# Shaping a minibinder against a thiamine-binding protein domain

The starting design was a 92-residue minibinder built from a β-sheet and a helix near its C-terminus. It had no dependable modelled position on its target, a thiamine-binding protein domain-containing protein from Streptosporangiaceae. The target sequence may represent just one domain of that protein.

Target sequence: MDTFDVILVARSNLDLAPEKFERQVAMIRPLMDWDAAASTWWSRLSGSRPQHVTEVINTLFEAARVYGTTVTVQLVPAQEMDRAATPD

Starting binder sequence: SIRPLFLDDGEIELTIRKEKDDDGDDYEYAEFRYEDKKTGDYLIVYREEYDDSKTTKTYENGELLDESESDDAFNEMYASIKRSILDYLEEQ

The two are predicted to dock like this:
Amino acid sequence: MDTFDVILVARSNLDLAPEKFERQVAMIRPLMDWDAAASTWWSRLSGSRPQHVTEVINTLFEAARVYGTTVTVQLVPAQEMDRAATPD
Amino acid sequence: SIRPLFLDDGEIELTIRKEKDDDGDDYEYAEFRYEDKKTGDYLIVYREEYDDSKTTKTYENGELLDESESDDAFNEMYASIKRSILDYLEEQ
């Protein structure tokens, strides 16, 4: 059985009062890693653990509703696609 | 609910933003986009809230499938999208 991984990307809403901005970050930081190059938060979750995926998605969707956080949810195959990387 | 036809090798993007429009009134929009990478089929669920007016529109391959003006429309679509994701993952 091939499973999907869930890739989550979040961009903090910067147009908030300082205290509200800190609450936004406090909600996101336990769930995600900071990608300084992209200025985004990132997490990769195994689709084989749907209860865990549900908890994280619910929290990030709440961050979007309360703080205006931008959230991307991507499902990718668990195995890597590397046809273009096949050596010639 | 959203059918799982777009999730075999799919990408789901959610954007929810709260902004001010040019007149300074509150404006919120949300967009879910599903794309099936094998077929190129896509589903877009778009919600817009302007002050006290709410609209949710669903497009499949560029065609409007549904439009509603309900306080619950976005939450129902939001829950439906989450259920579709979870159902797809459990079937794999």

Every structure and every judgement about binding here came from a prediction of the interface, and none was measured. Each mutant was made from, and compared with, the best design so far, called the baseline. Target residues are always identified as the target's, and all others belong to the binder.

## The binder's sheet and helix

The first mutant combined Ile16→Met, in the first strand, with Tyr78→Phe, in the helix. Neither original residue had an identifiable partner on the target. Predicted affinity stayed about level, and the starting design remained the baseline. The binder's placement was still uncertain, so a more flexible hydrophobic side chain and the removal of a hydroxyl group apparently did little to settle it.

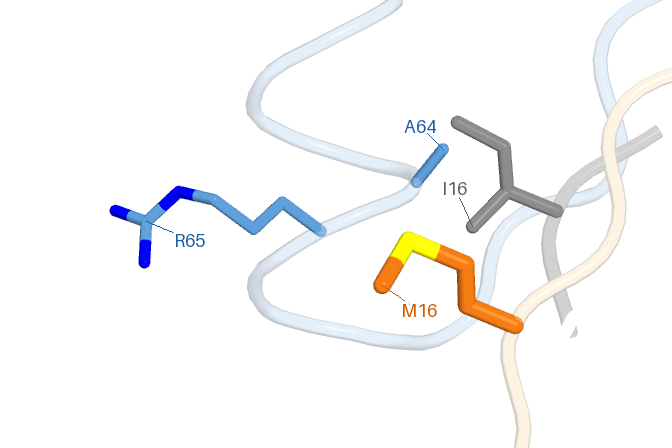
Ile16→Met is shown with target Ala64 and Arg65, with the old side chain in gray, the new one in orange and target residues in blue. Dashes in these pictures mark polar contacts in a single prediction; the text follows the consensus of the predictions, so the two can differ.

Tyr78→Asn, Ile85→Met and Glu90→Trp changed three helix residues whose contacts were unknown. This mutant came out behind in the prediction and was dropped. It had no reliable contacts to explain the loss. Asparagine is a poor helix former and much smaller than tyrosine, but its effect could not be separated from the other two mutations.

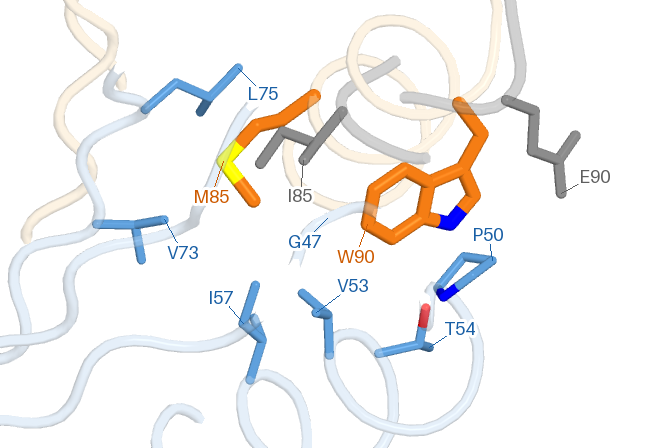
Glu90→Trp and Ile85→Met appear with target Gly47, Pro50, Val53, Thr54, Ile57, Val73 and Leu75.

Glu11→Ile in the first strand and Lys82→Asn in the helix replaced two charged residues, neither with an established partner. The calculation showed no real preference, so the baseline stood. Removing one charge of each sign preserved the net charge, and the docking remained unresolved.

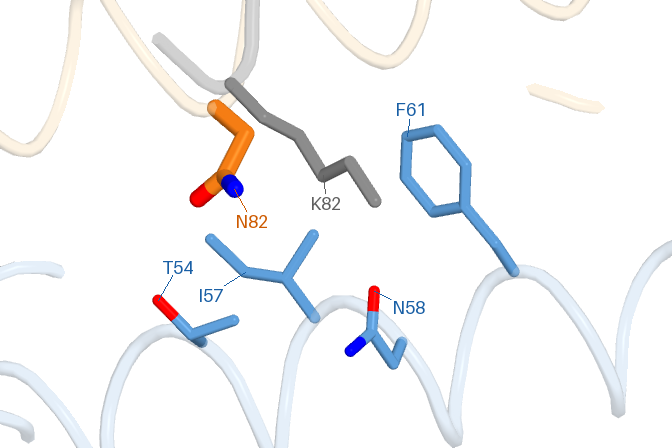
Lys82→Asn is drawn with target Thr54, Ile57, Asn58 and Phe61.

The next mutant joined Glu49→Met, in the third strand, to Ser80→Thr and Tyr88→Phe in the helix, again at positions without known contacts. The modelled interface neither improved nor deteriorated appreciably, and the set was not kept. All three mutations made the binder more hydrophobic without giving it a definite place on the target.

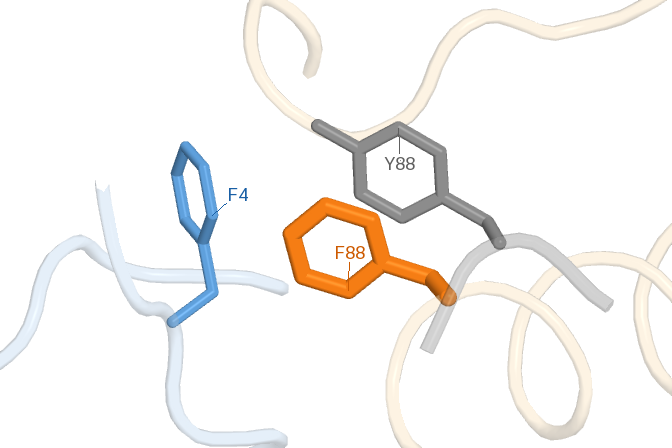
Tyr88→Phe is shown beside target Phe4.

## The N-terminal loop and the end of the helix

Leu7→Phe acted alone in the loop before the first strand, where the leucine had no assignable partner. Predicted affinity was essentially unchanged, and leucine stayed. Exchanging an aliphatic side chain for a larger aromatic one left the binder's position in doubt.

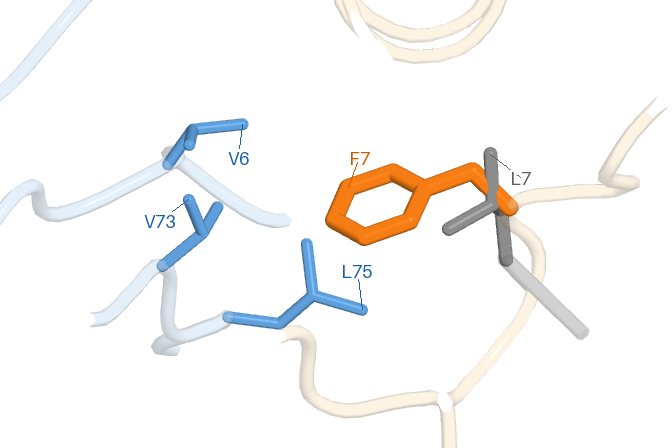
Leu7→Phe appears with target Val6, Val73 and Leu75.

Leu7→Met was then paired with Leu89→His, near the end of the helix, where the old contacts were equally unclear. The calculation disfavored the pair, and it was discarded. No trustworthy arrangement emerged. Histidine is more polar than leucine, so lost hydrophobic surface was one possible cause, although the methionine could also have contributed.

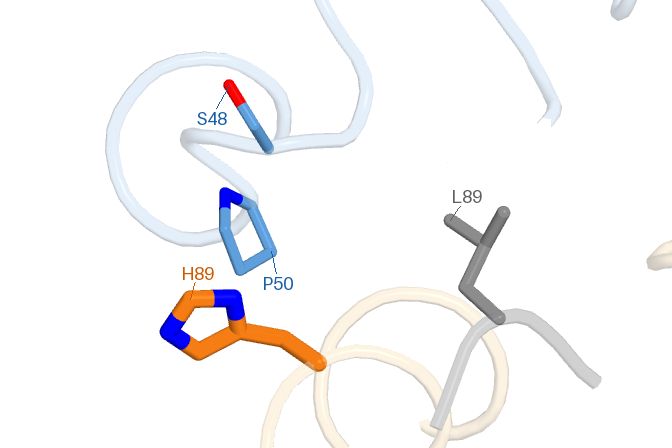
Leu89→His is shown with target Ser48 and Pro50, with the old binder superimposed on the new pose.

Leu89→Arg placed a positive charge at the same unassigned helix position. It came out roughly even with the baseline and was not adopted. Its contacts could not be resolved either. A tie between two poorly placed designs is weak evidence that a position is unimportant, because there may be little interface to lose.

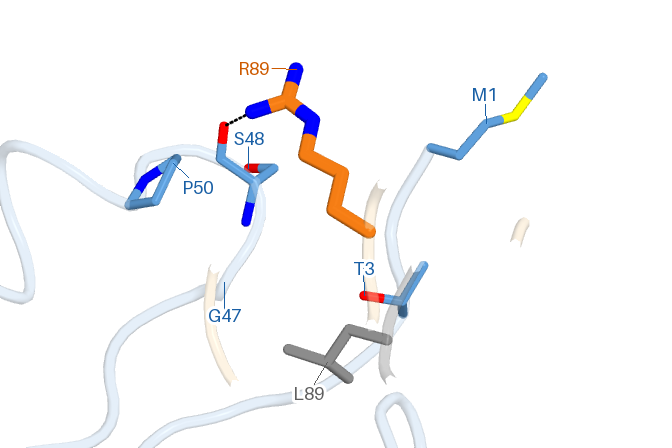
Leu89→Arg is drawn with target Met1, Thr3, Gly47, Ser48 and Pro50, with the old binder overlaid on the new pose.

## Side chains along the strands and helix

Leu14→Arg in the first strand, Phe32→Leu in the second and Leu89→Asp in the helix altered three hydrophobic residues with undetermined contacts. Predicted affinity fell, and the baseline was retained. The model offered no firm geometry to interpret. Charged groups are costly to bury, which could have counted against either the arginine or the aspartate, while the smaller residue at 32 might have loosened the binder's own packing.

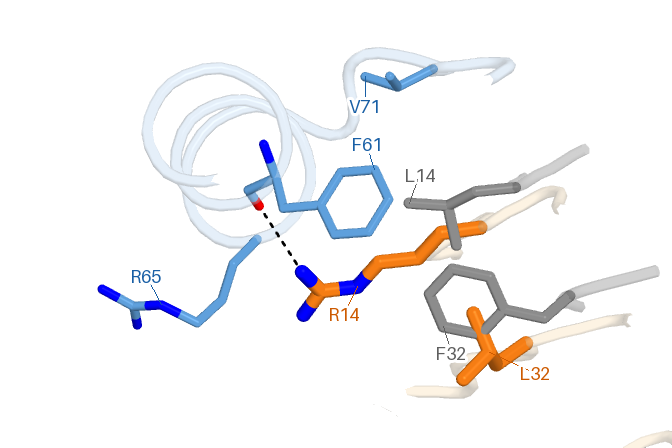
Leu14→Arg and Phe32→Leu appear with target Phe61, Arg65 and Val71.

Phe74→Glu replaced a helix aromatic that had no known target partner. The modelled interface deteriorated, so phenylalanine was kept. Here the loss belonged to a single mutation, but no dependable contacts accounted for it. The ring may have supplied hydrophobic packing that a carboxylate could not.

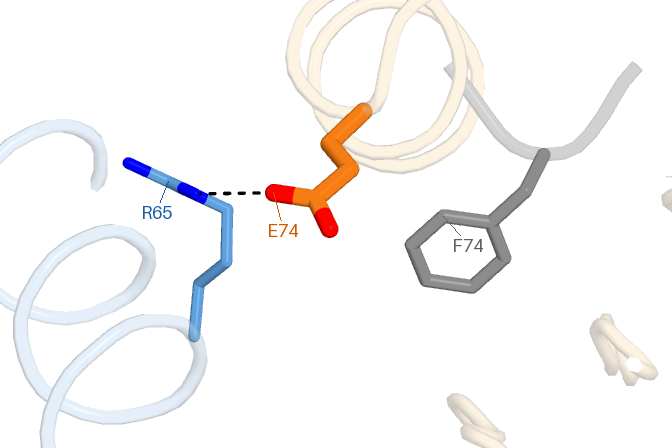
Phe74→Glu is shown with target Arg65, with the old binder superimposed on the new pose.

Tyr88→Ile exchanged another helix aromatic of uncertain contacts for a branched aliphatic residue. The prediction barely moved, and the baseline did not change. Ile88 did rest against target Phe4, a chemically reasonable pairing, but that local contact was evidently too little to lift the whole design.

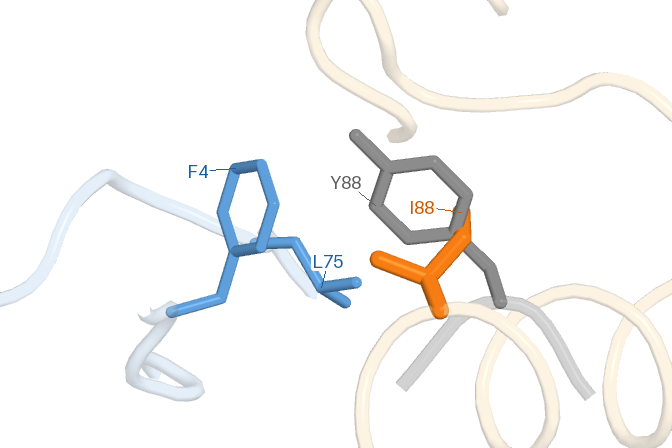
Tyr88→Ile is drawn with target Phe4 and Leu75.

Lys18→Glu in the first strand came with Gln92→Asp at the C-terminus, and neither old side chain had a defined partner. The mutant was disfavored by the calculation and set aside. Its placement was too uncertain to show why, though both mutations pushed an already acidic binder further negative.

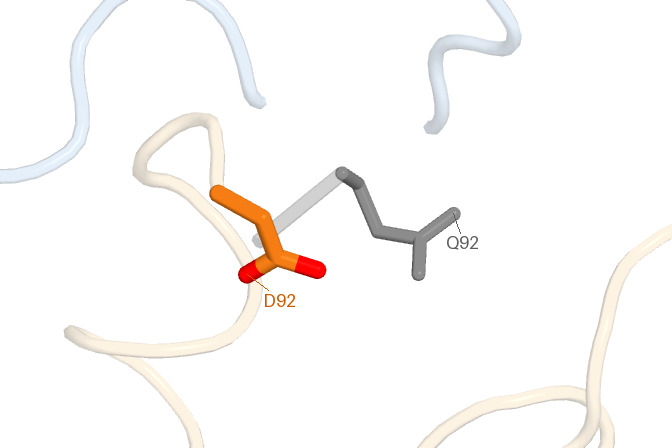
Gln92→Asp is shown with the old binder overlaid on the new pose and no target residue near enough to draw.

Leu14→Met and Tyr88→Arg revisited the first strand and the helix, where the baseline's contacts were still unknown. Predicted affinity held about steady, and neither mutation was carried forward. The docking stayed ambiguous. Methionine preserved the hydrophobic character of position 14, unlike the earlier arginine, but the accompanying mutations prevented a clean comparison.

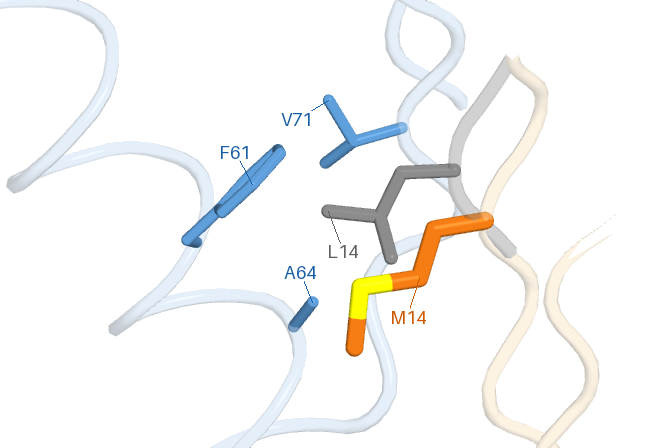
Leu14→Met appears with target Phe61, Ala64 and Val71.

Asp8→Leu in the N-terminal loop was combined with Ile16→Trp in the first strand, replacing two residues without settled contacts. Predicted affinity rose sharply, and this mutant became the baseline. Trp16 lay against Ala64 and Arg65 on the target's helix, while Leu8 only grazed target Leu75. A broad indole ring can cover both the small side chain of alanine and the aliphatic stem of arginine. That made tryptophan the likelier cause of the gain, although this mutant alone could not divide the credit.

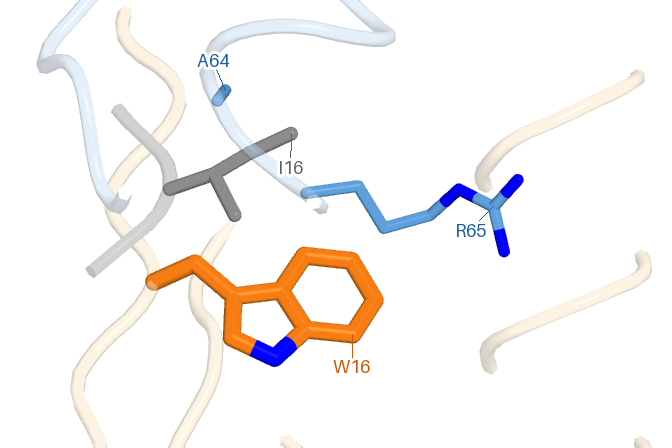
Ile16→Trp is shown with target Ala64 and Arg65.

## The binder's helix and the target's sheet

On the new baseline, Ser80→Thr changed a helix residue that made no persistent contact with the target. The mutant came out ahead in the prediction, and Thr80 was carried forward. Threonine made no lasting contact either, so any benefit was presumably indirect, perhaps through the binder's own packing. The same mutation had been part of a neutral set earlier, when there may have been no settled interface for it to support.

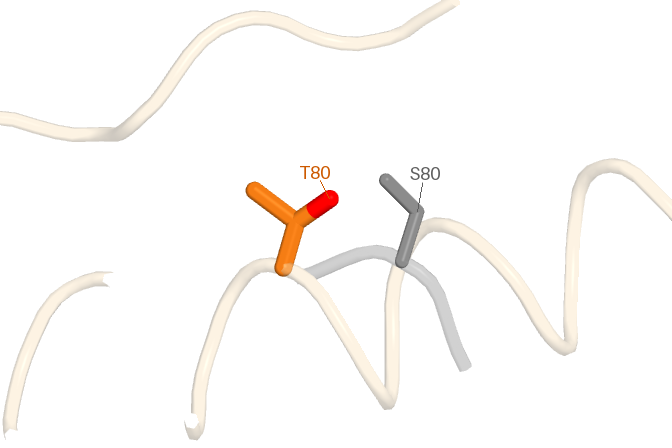
Ser80→Thr is shown with no target residue close enough to draw.

Tyr88→Phe removed the hydroxyl from a helix residue that sat against target Val6. The modelled interface deteriorated, and the baseline kept its tyrosine. Phe88 met target Phe4 and Leu75 instead. Elsewhere, Thr15 lost its hydrogen bond to target Thr70, and Ile85 lost contact with target Val53. The ring had suitable hydrophobic neighbors, so the cost may have come from a shift in how the rest of the binder sat.

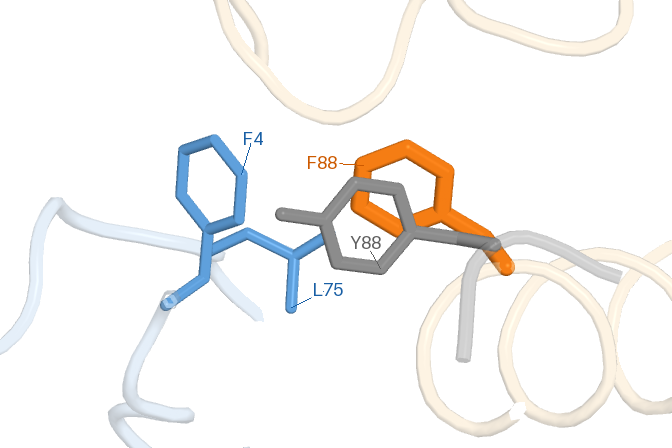
Tyr88→Phe is drawn with target Phe4 and Leu75, with the old binder superimposed on the new pose.

The following mutant combined Tyr88→Phe with Asp36→Asn in the second strand and Tyr46→Glu in the third. Of the old residues, only Tyr88 consistently touched the target, at its Val6. The calculation favored this combination, and all three mutations entered the baseline.

Phe88 again lay against target Phe4 and Leu75. Leu8 moved from target Pro77 to target Phe4, and Ile12 gained packing against target Val73. Thr15 traded its hydrogen bond with target Thr70 for a packing contact, and Trp16 lost a backbone hydrogen bond to target Thr69. Since Phe88 alone had been disfavored, one or both sheet mutations apparently made the difference, although neither steadily touched the target. They may have adjusted the fold to allow better hydrophobic packing. The Thr15 hydrogen bond disappeared in both mutants, so its loss alone did not decide the outcome.

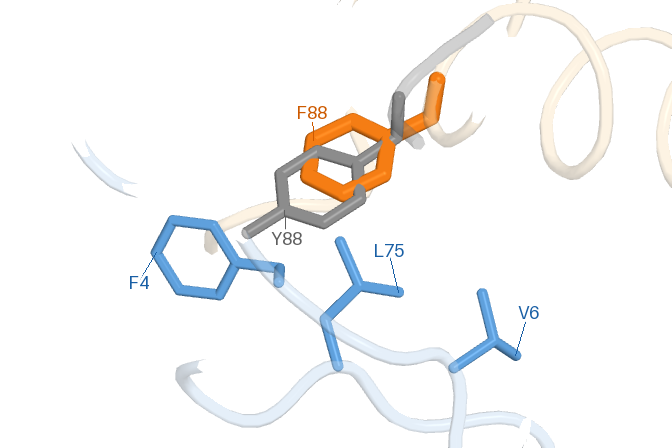
Tyr88→Phe appears with target Phe4, Val6 and Leu75.

## The paired strands and the target's helix

Glu13→Ala and Leu14→Gln in the first strand were accompanied by Glu91→Asp in the helix. Glu13 had rested on target Thr70, and Glu91 had no regular partner. Leu14 had packed against target Phe61 and Ala64 while its backbone hydrogen-bonded to that of target Val71. Predicted affinity fell steeply, and the mutant was rejected.

Gln14 kept the backbone bond and the contact with target Phe61 but lost target Ala64. Ala13 only brushed target Val71 and Thr72, and Lys18 lost its hydrogen bond to the backbone of target Arg65. A polar amide in a hydrophobic site was a plausible cause, as was the shortened side chain at 13, but none of the three mutations was isolated. Keeping the backbone pairing at position 14 was not enough to preserve the predicted affinity.

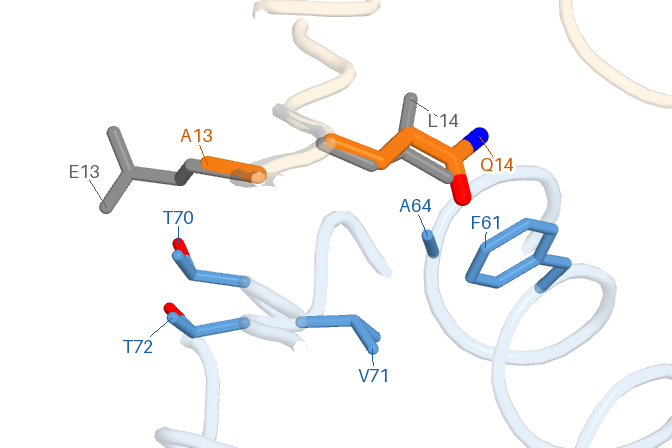
Leu14→Gln and Glu13→Ala are shown with target Phe61, Ala64, Thr70, Val71 and Thr72.

Glu11→His, Glu49→Gln and Tyr78→Leu altered the first strand, the third strand and the helix, respectively. Glu11 had touched target Thr72, Tyr78 had leaned on target Phe61, and Glu49 had no stable target contact. The modelled interface improved, making this the baseline.

Leu78 still met target Phe61, whereas His11 and Gln49 had no persistent partners, and Phe32 lost its own contact with target Phe61. The contacts therefore did not explain the gain. Leucine forms helices readily and may have fitted the aromatic ring more comfortably, or the removal of two negative charges may have helped.

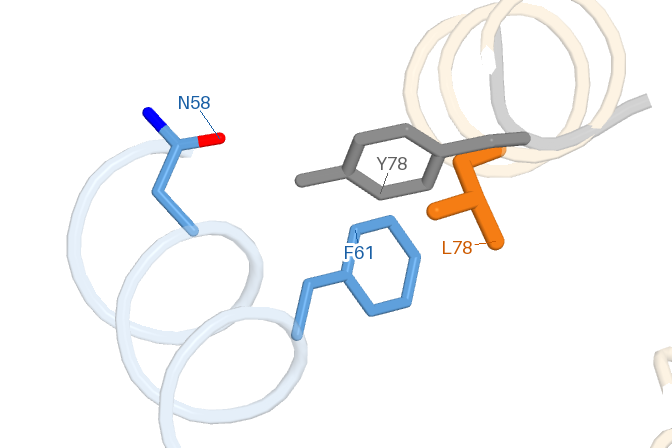
Tyr78→Leu is drawn with target Asn58 and Phe61.

Trp16→Ile restored the original residue where the indole had covered target Ala64 and Arg65. The mutant came out far behind in the prediction, and tryptophan was retained. Ile16 reached target Ala64 but no longer target Arg65. This single mutation showed that the design depended heavily on Trp16, probably because its flat ring spanned both residues. The neutral result of the early mutant containing Met16 also fitted the idea that hydrophobicity alone was insufficient here.

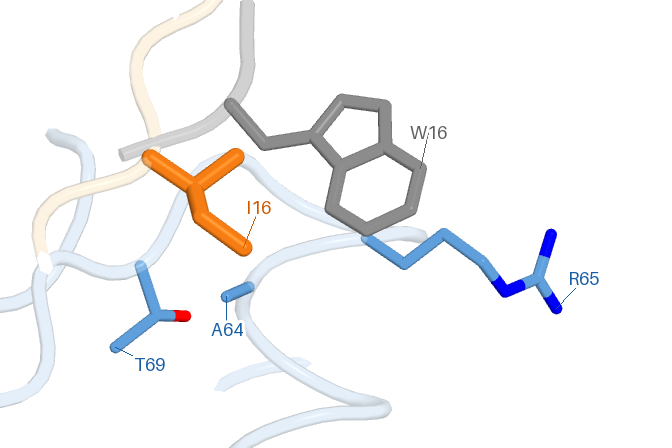
Trp16→Ile appears with target Ala64, Arg65 and Thr69.

## The whole interface

The best design overall carried Asp8→Leu, Glu11→His, Ile16→Trp, Asp36→Asn, Tyr46→Glu, Glu49→Gln, Tyr78→Leu, Ser80→Thr and Tyr88→Phe. It came out far ahead of the starting design in the prediction, and its interface was modelled with confidence.

Final binder sequence: SIRPLFLLDGHIELTWRKEKDDDGDDYEYAEFRYENKKTGDYLIVEREQYDDSKTTKTYENGELLDESESDDAFNEMLATIKRSILDFLEEQ

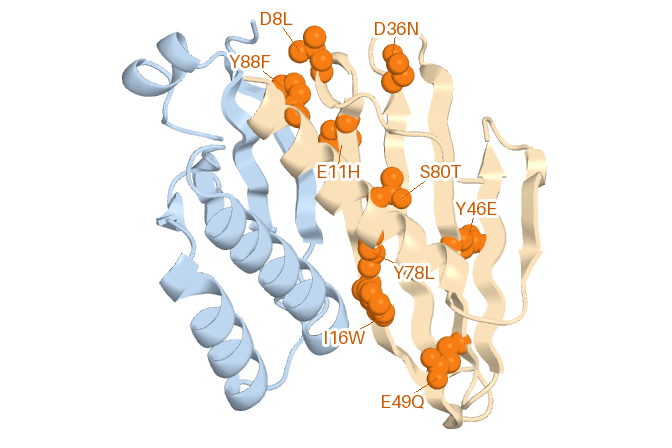
The final complex is shown with the target in pale blue, the binder in pale orange and the side chains that differ from the start as orange spheres.

The predictions favored a binder that paired its first strand with the target's sheet, through backbone hydrogen bonds from Ile12 to target Val73 and from Leu14 to target Val71. The clearest side-chain preference was for a large aromatic at 16, where tryptophan covered target Ala64 and Arg65. Nearby, the favored design kept hydrophobic Leu14 against target Phe61 and Ala64, Glu13 along target Thr70 and Thr72, and Lys18 donating a hydrogen bond to the backbone of target Arg65.

The helix supplied a mostly hydrophobic face. Leu78 and Ile81 met target Phe61, Ile85 met target Ile57 and Val73, and Leu86 and Leu89 covered the patch around target Val53. Phe88 lay against target Phe4, Val6 and Leu75, with Leu7 and Leu8 joining that patch from the loop. Lys82 hydrogen-bonded to target Asn58, and Gln92 to the backbone of target Phe4. Most of these positions were never varied alone in a well-placed binder, so their roles rested mainly on the modelled structure.

The predictions argued most directly against shrinking Trp16 or putting an acid in place of Phe74. With less certainty, because the mutations came in groups, they also disfavored polar or charged residues at 14, a truncated side chain at 13, and acids at 18, 89 and 92. Phe88 was favored only alongside Asn36 and Glu46, and Thr80 helped without a steady target contact. Overall, the calculation preferred a paired strand bearing a broad aromatic anchor, next to a hydrophobic helix face, with supporting residues judged in the context of the whole binder.